Biochemist: How does a minibinder cover a greasy surface while also satisfying the backbone hydrogen bonds of a strand? Our target is subunit A of an archaeal glutamine-hydrolyzing GMP synthase.

Target: MKELDLPILGICLGHQVMALAYGGKVRTGSAGGYAAVEIEIIDEDDILKGLGHKTSVWASHADEVSALPPDFIRLARSRICEIEAMKHKTKPLYGVQWHPEVSHTEKGNELFINFFEVCRGFRKA

Starting binder: MSKEKMKFIYNGVPFYALRIYNDDGTLLAMIIGPPASENYEFDEDELENVINIFRERGARVEFDGEVSYSDFEEFLRRQ

Folding the sequences together gives this model.
Amino acid sequence: MKELDLPILGICLGHQVMALAYGGKVRTGSAGGYAAVEIEIIDEDDILKGLGHKTSVWASHADEVSALPPDFIRLARSRICEIEAMKHKTKPLYGVQWHPEVSHTEKGNELFINFFEVCRGFRKA
Amino acid sequence: MSKEKMKFIYNGVPFYALRIYNDDGTLLAMIIGPPASENYEFDEDELENVINIFRERGARVEFDGEVSYSDFEEFLRRQ
């Protein structure tokens, strides 16, 4: 309890490193690649607010998070990647496997805006 | 943004951070990941778009192209 938790968004390999650091697992995904992929959003709150139940994102990976770390929940999935997004249950730690920063991803800007709002809300608490 | 800021590597993949600061200078948040392309080249317009999302909302953003894997992993374990 020496410092406030810092909000962190891990993108692609950042998502995977976050998973490994917290006790999850990463393995080579058989269906990864460099393509538009439809994802199903399981939890439309927090950083995924307003993205809808399904949306198209740009995938650029060969590996995937294969086991969720303890104290994390899954936020999204796809046919090729079971854990497309995750968040820590109590800390403002978020990971997404896709690239919201590229123009091929639908509503990527909304994800970044949502993340900023989470950051502002966390600091106010 | 210069390509020198894209030189840090995690298992052969460059790794960068966007550090987002409050207007009082304290660190608000970090965004960490690699470029989307296989050749590890970053699209400067896409990066600037992300930075502007935060900048337009009152934040100051720094790009850090020298994040090491061990620095990031250690930082996460100390959270």

Structural biologist: Every structure and binding outcome here is a computed prediction, not a measurement. Each mutant is compared with the current lead, initially the starting binder.

Biochemist: Binder Ile31 nestles among target Leu9, Ile11, Phe112 and Phe115, while binder Ile32 pairs with the target strand's backbone. Give me a call on I31S/I32Q: keep, cut, or indifferent?

Structural biologist: Cut; predicted binding worsens greatly. The backbone pairing survives, but Ser31 only grazes target Leu9 and Ile11, suggesting that pairing cannot replace hydrophobic burial.

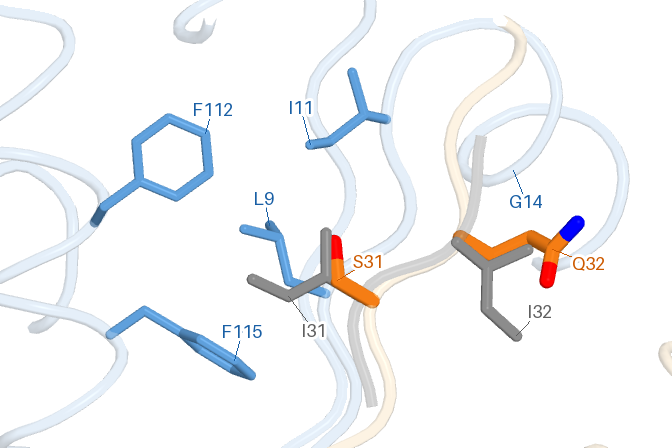
I31S/I32Q, with old side chains gray, new ones orange, and target residues including Leu9, Ile11, Phe112 and Phe115 blue. Throughout, dashed lines are the polar contacts of just the one model drawn; some don't hold up in repeat predictions, and the text doesn't count them.

Biochemist: Could I31K/R57S cost the binder some grip? It replaces the same isoleucine, plus Arg57, which lies against target Ile113 and Phe116.

Structural biologist: Yes, the modelled grip loosens drastically, and no reliable pose emerges. Burying lysine's charge among hydrophobic residues is a plausible cause.

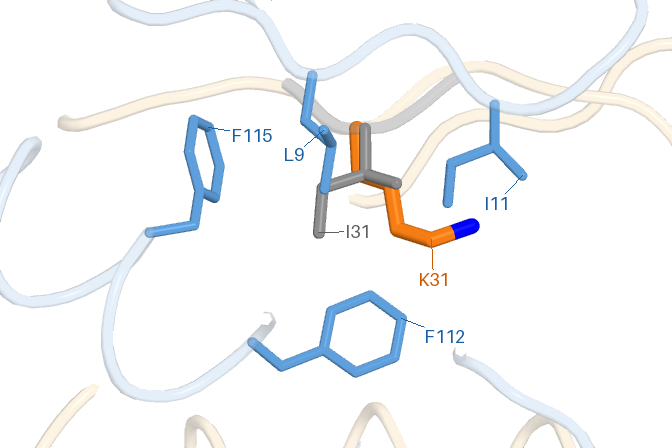
I31K with target Leu9, Ile11, Phe112 and Phe115.

Biochemist: If we make T26W/E46F, do we lose affinity? Thr26 has no steady partner; Glu46 touches target Val102 and hydrogen-bonds to target Ser103's backbone.

Structural biologist: Yes, predicted affinity falls steeply. The binder cannot be placed confidently, so blaming phenylalanine's inability to make that bond is conjecture.

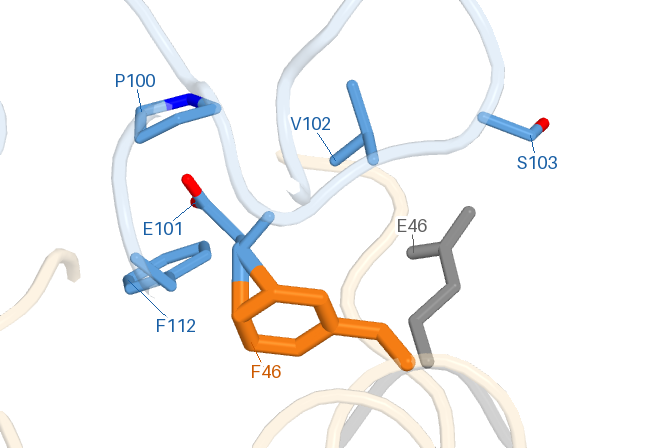
E46F with target Glu101, Val102 and Ser103.

Biochemist: Explain what I51A/F72I/Q79R does to binding. Ile51 lacks steady target contact, Phe72 meets target Val17, and Gln79 hydrogen-bonds with target Leu6 and Lys91.

Structural biologist: It impairs predicted binding. Ile72 and Arg79 merely brush the target, and the lost hydrogen bonds may contribute.

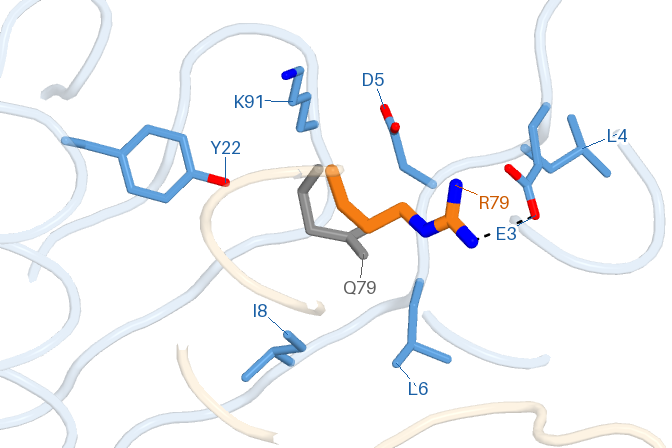
Q79R with target Glu3, Leu6, Tyr22 and Lys91.

Biochemist: Is binding gained or reduced with F72E/L76I? Both old residues, in the binder's third helix, touch target Val17; Leu76 also reaches target Met18, Ala21 and Tyr22.

Structural biologist: Reduced, in the prediction. Neither position keeps steady contact, perhaps because glutamate's charge draws the helix off this nonpolar patch.

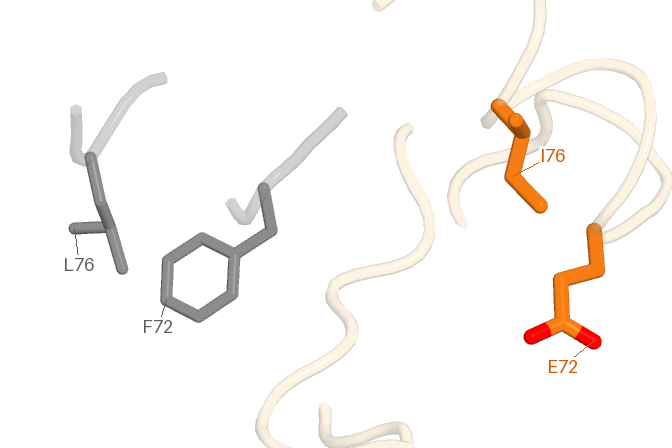
F72E/L76I, with the old binder overlaid on the new pose.

Biochemist: Keep or cut F15R/A29S/I31K? Phe15 touches target Leu13, Ala29 sits against target Pro7, Phe115 and Cys119, and Ile31 fills its hydrophobic pocket.

Structural biologist: Cut; computed binding is far worse, with no trustworthy pose. Polar groups probably shed water at too high a cost here, though no single replacement can be blamed.

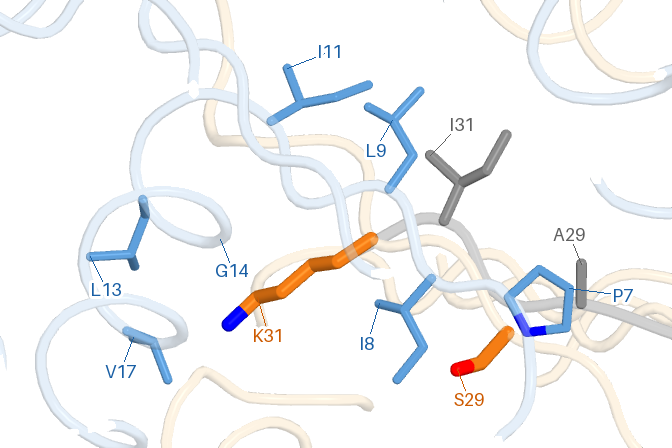
A29S/I31K with target Pro7, Leu9 and Ile11.

Biochemist: Could F15Y/G33H/A36L weaken the grip? Phe15 rests on target Leu13, Gly33 skims target Ile11 and Gly14, and Ala36 touches target His99 while its backbone bonds to target Ser60.

Structural biologist: Yes, the predicted grip loosens sharply. Tyr15 adds target Val17 and His33 hydrogen-bonds to target Glu101, but Leu36 loses contact. The added bulk may displace the binder's loop.

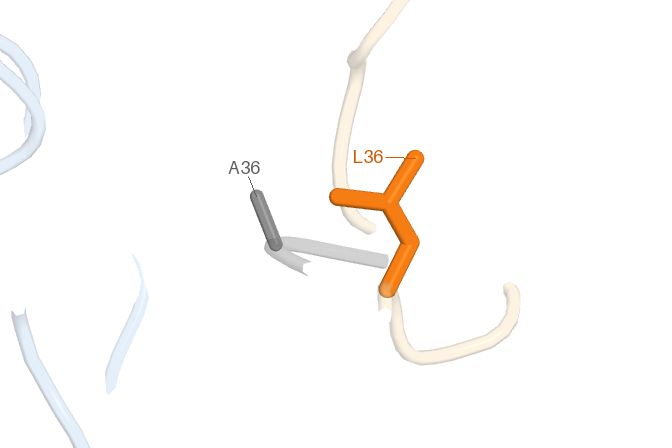
A36L, with the old binder superimposed on the new pose.

Biochemist: Do we lose affinity with E46N/V50Y/F75W? Glu46 holds target Val102 and Ser103, Val50 meets target Glu101 and Phe112, and Phe75 covers target Leu6 and Ile8.

Structural biologist: Yes, expected affinity plunges. Both new aromatics retain those partners, but Asn46 only grazes target Glu101, and hydrogen bonds to target Ser60, Ser103 and Asn109 disappear. Tyr50, now against that asparagine, may crowd the site.

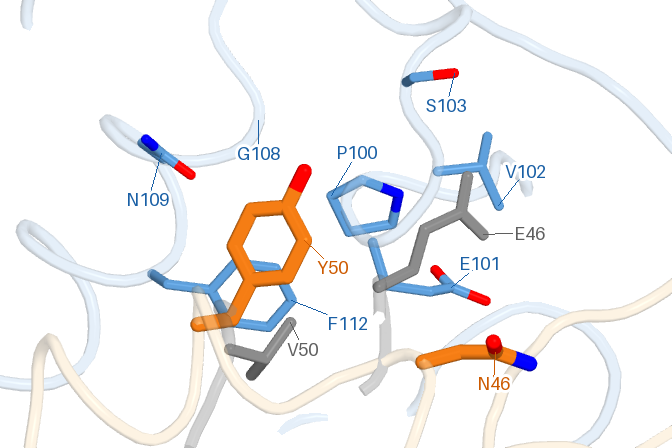
E46N/V50Y with target Glu101, Ser103, Asn109 and Phe112.

Biochemist: Explain the effect of F15Y/I32G/R77A. Phe15 contacts target Leu13, Ile32 pairs with target Leu9 and Ile11, and Arg77 touches and hydrogen-bonds to target Ala21.

Structural biologist: It impairs modelled binding. Tyr15 and Gly32 preserve their contacts, while Ala77 loses hold. That loss, or glycine loosening the strand, could be responsible.

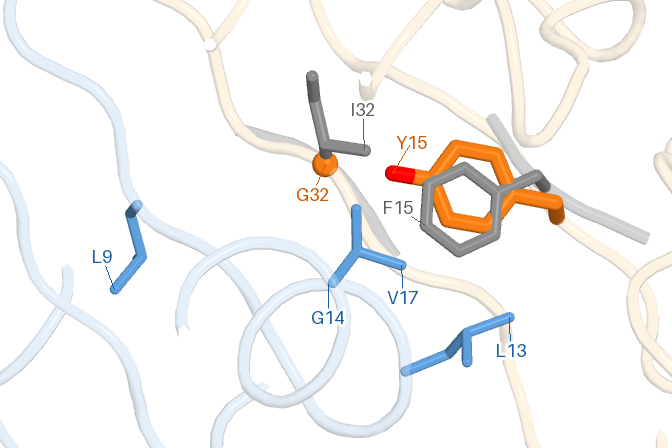
F15Y/I32G with target Leu9, Leu13 and Val17.

Biochemist: Is binding gained or reduced with G33S/A59L/L76I? Gly33 skims target Ile11, Ala59 touches target Phe116, and Leu76 covers the target helix around Met18.

Structural biologist: Gained, by prediction, so this becomes the current lead. Ser33 settles against target Ile11, Leu59 spans target Phe116 and Arg123, and Ile76 meets target Ile8 and Met18. Modest enlargements may fill gaps, though credit cannot be divided. Evidently Ile76 can engage when binder Phe72 remains.

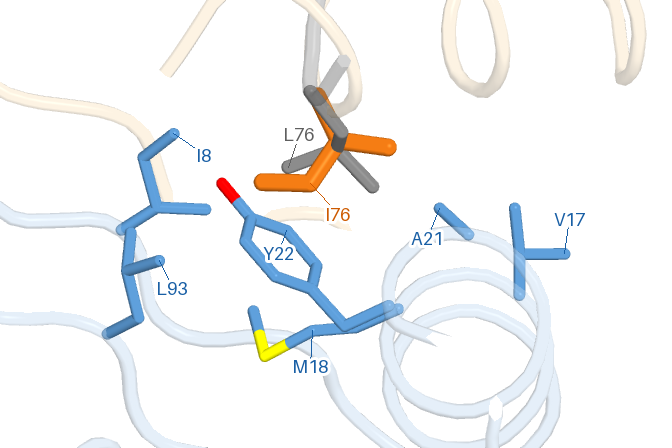
L76I with target Ile8, Met18 and Tyr22.

Biochemist: Your call on E73S/I76Q? Glu73 lies against target Val17, and Ile76 against target Ile8 and Met18.

Structural biologist: Cut; predicted binding worsens. Both positions disengage, probably because serine and glutamine offer this patch too little nonpolar surface.

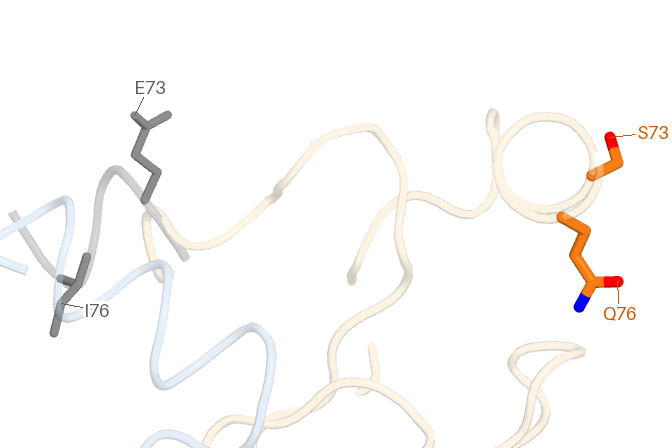
E73S/I76Q, with the old binder laid over the new pose.

Biochemist: Could S37Y/E73Y cost some grip? Ser37's backbone hydrogen-bonds to target Tyr34, and Glu73 still touches target Val17.

Structural biologist: No, the modelled grip tightens, making this the current lead. Tyr37 leans on target Val102, and Tyr73 spreads over target Val17, Leu20 and Ala21. The rings plausibly bury more hydrophobic surface.

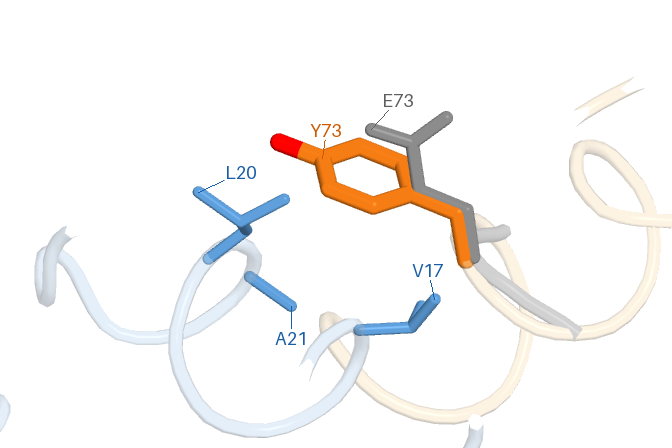
E73Y with target Val17, Leu20 and Ala21.

Biochemist: If we make L28F/I32L, do we lose affinity? Leu28 contacts target Cys119, Phe122 and Arg123; binder Ile32 provides strand pairing.

Structural biologist: Yes, computed affinity falls. Pairing persists, but Phe28 shifts toward target Phe116 and Arg120. Binder Asp23 loses its salt bridge to target Arg123, which may contribute.

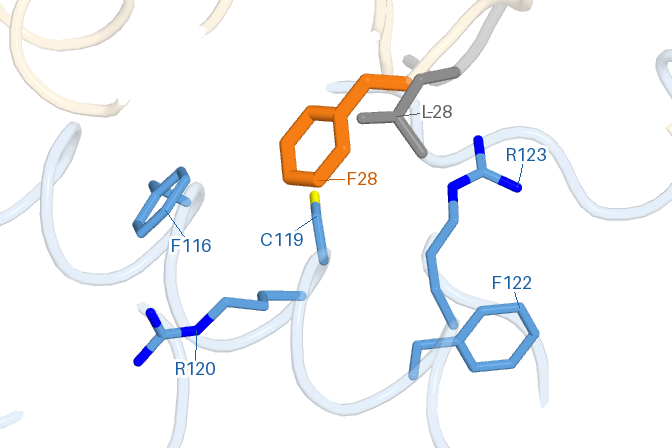
L28F with target Phe116, Cys119 and Arg123.

Biochemist: Explain what P34W/A36K/Y73E does. Pro34 touches target Cys12, Leu13 and His99, Ala36 holds target Ser60 and His99, and Tyr73 covers the target's Val17 patch.

Structural biologist: It impairs predicted binding. Trp34 keeps only target Leu13, Lys36 moves to target Val102, and Glu73 scarcely reaches the target. Poorer loop fit and lost aromatic cover are likely reasons.

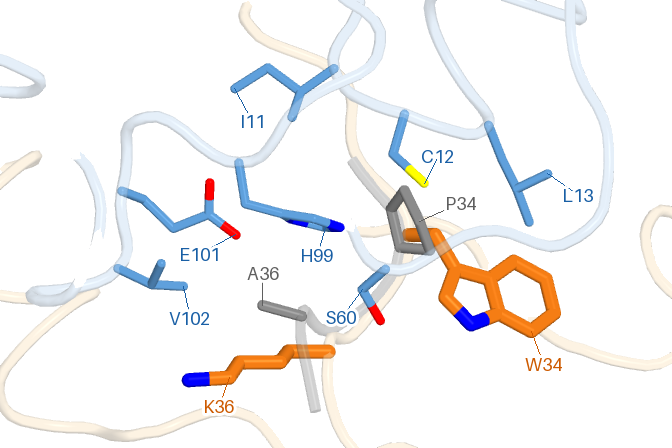
P34W/A36K with target Leu13, Ser60, His99 and Val102.

Biochemist: Is binding gained or reduced with L28F/I32L/P34N? That combines the earlier strand replacements with removing the proline beside target Cys12, Leu13 and His99.

Structural biologist: Neither; predicted binding is about unchanged, and the current lead stays. Asn34 hydrogen-bonds to target Leu13's backbone. Since L28F/I32L alone fares worse, P34N appears to compensate, perhaps through that bond.

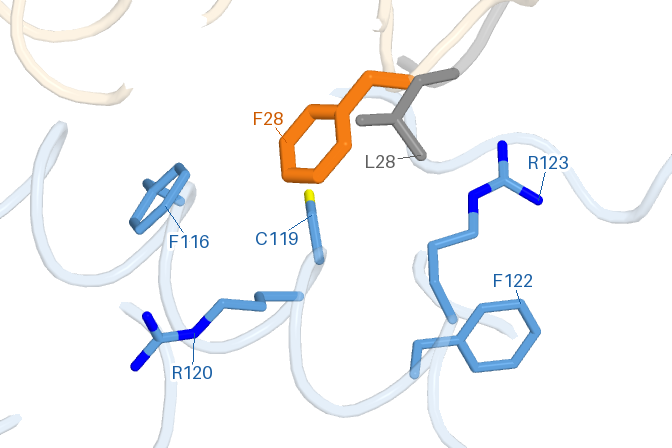
L28F with target Phe116, Arg120 and Phe122.

Biochemist: Keep, cut, or indifferent on L28F/P34N/F72A? Leu28 lies by target Cys119, Pro34 by target Leu13, and Phe72 on target Gly14 and Val17.

Structural biologist: Indifferent; computed binding is essentially flat, so nothing carries forward. Asn34 repeats its bond, while Ala72 hardly reaches target Val17. That ring seems dispensable here, or its loss is offset.

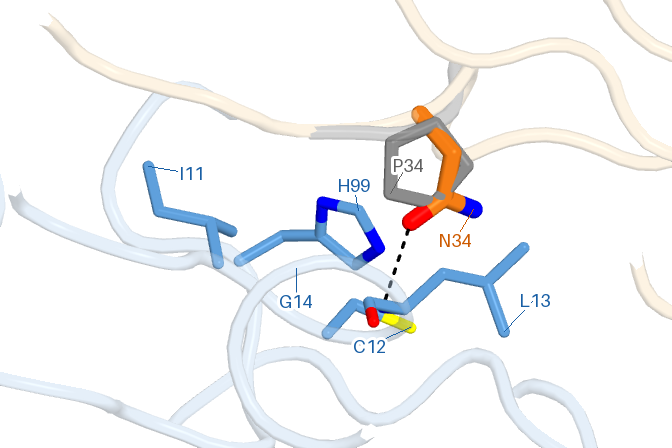
P34N with target Cys12, Leu13 and His99.

Biochemist: Which design is best overall?

Structural biologist: The one carrying G33S/S37Y/A59L/E73Y/I76 from the two accepted mutants, G33S/A59L/L76I and S37Y/E73Y. It is predicted to bind far better than the start, with a confidently modelled interface.

Final binder: MSKEKMKFIYNGVPFYALRIYNDDGTLLAMIISPPAYENYEFDEDELENVINIFRERGLRVEFDGEVSYSDFYEFIRRQ

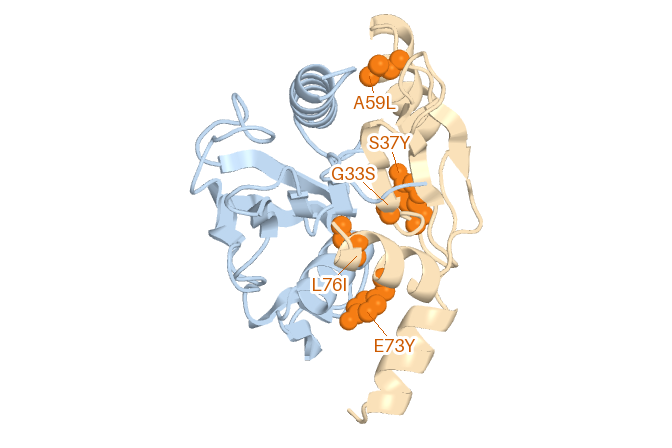
The whole final complex, with the target pale blue, the binder pale orange, and side chains that differ from the start as orange spheres.

Biochemist: What does this target want from a binder?

Structural biologist: The predictions favor a strand whose residues 30 and 32 pair with the backbone of target Pro7, Leu9 and Ile11, while binder Ile31 fills the hydrophobic pocket. Elsewhere on the binder, they favor small Ser33 and Ala36, hydrogen bonding from Glu46 and Gln79, aliphatic Leu59 and Ile76, and tyrosines at 37 and 73 to cover target Val102 and Val17. Binder position 34 accepts proline or asparagine.

They disfavor polar or charged residues at binder position 31, polar replacements on the third helix's contact face, and bulk at 33, 34 and 36. Because the replacements come in groups, these individual preferences remain inferences.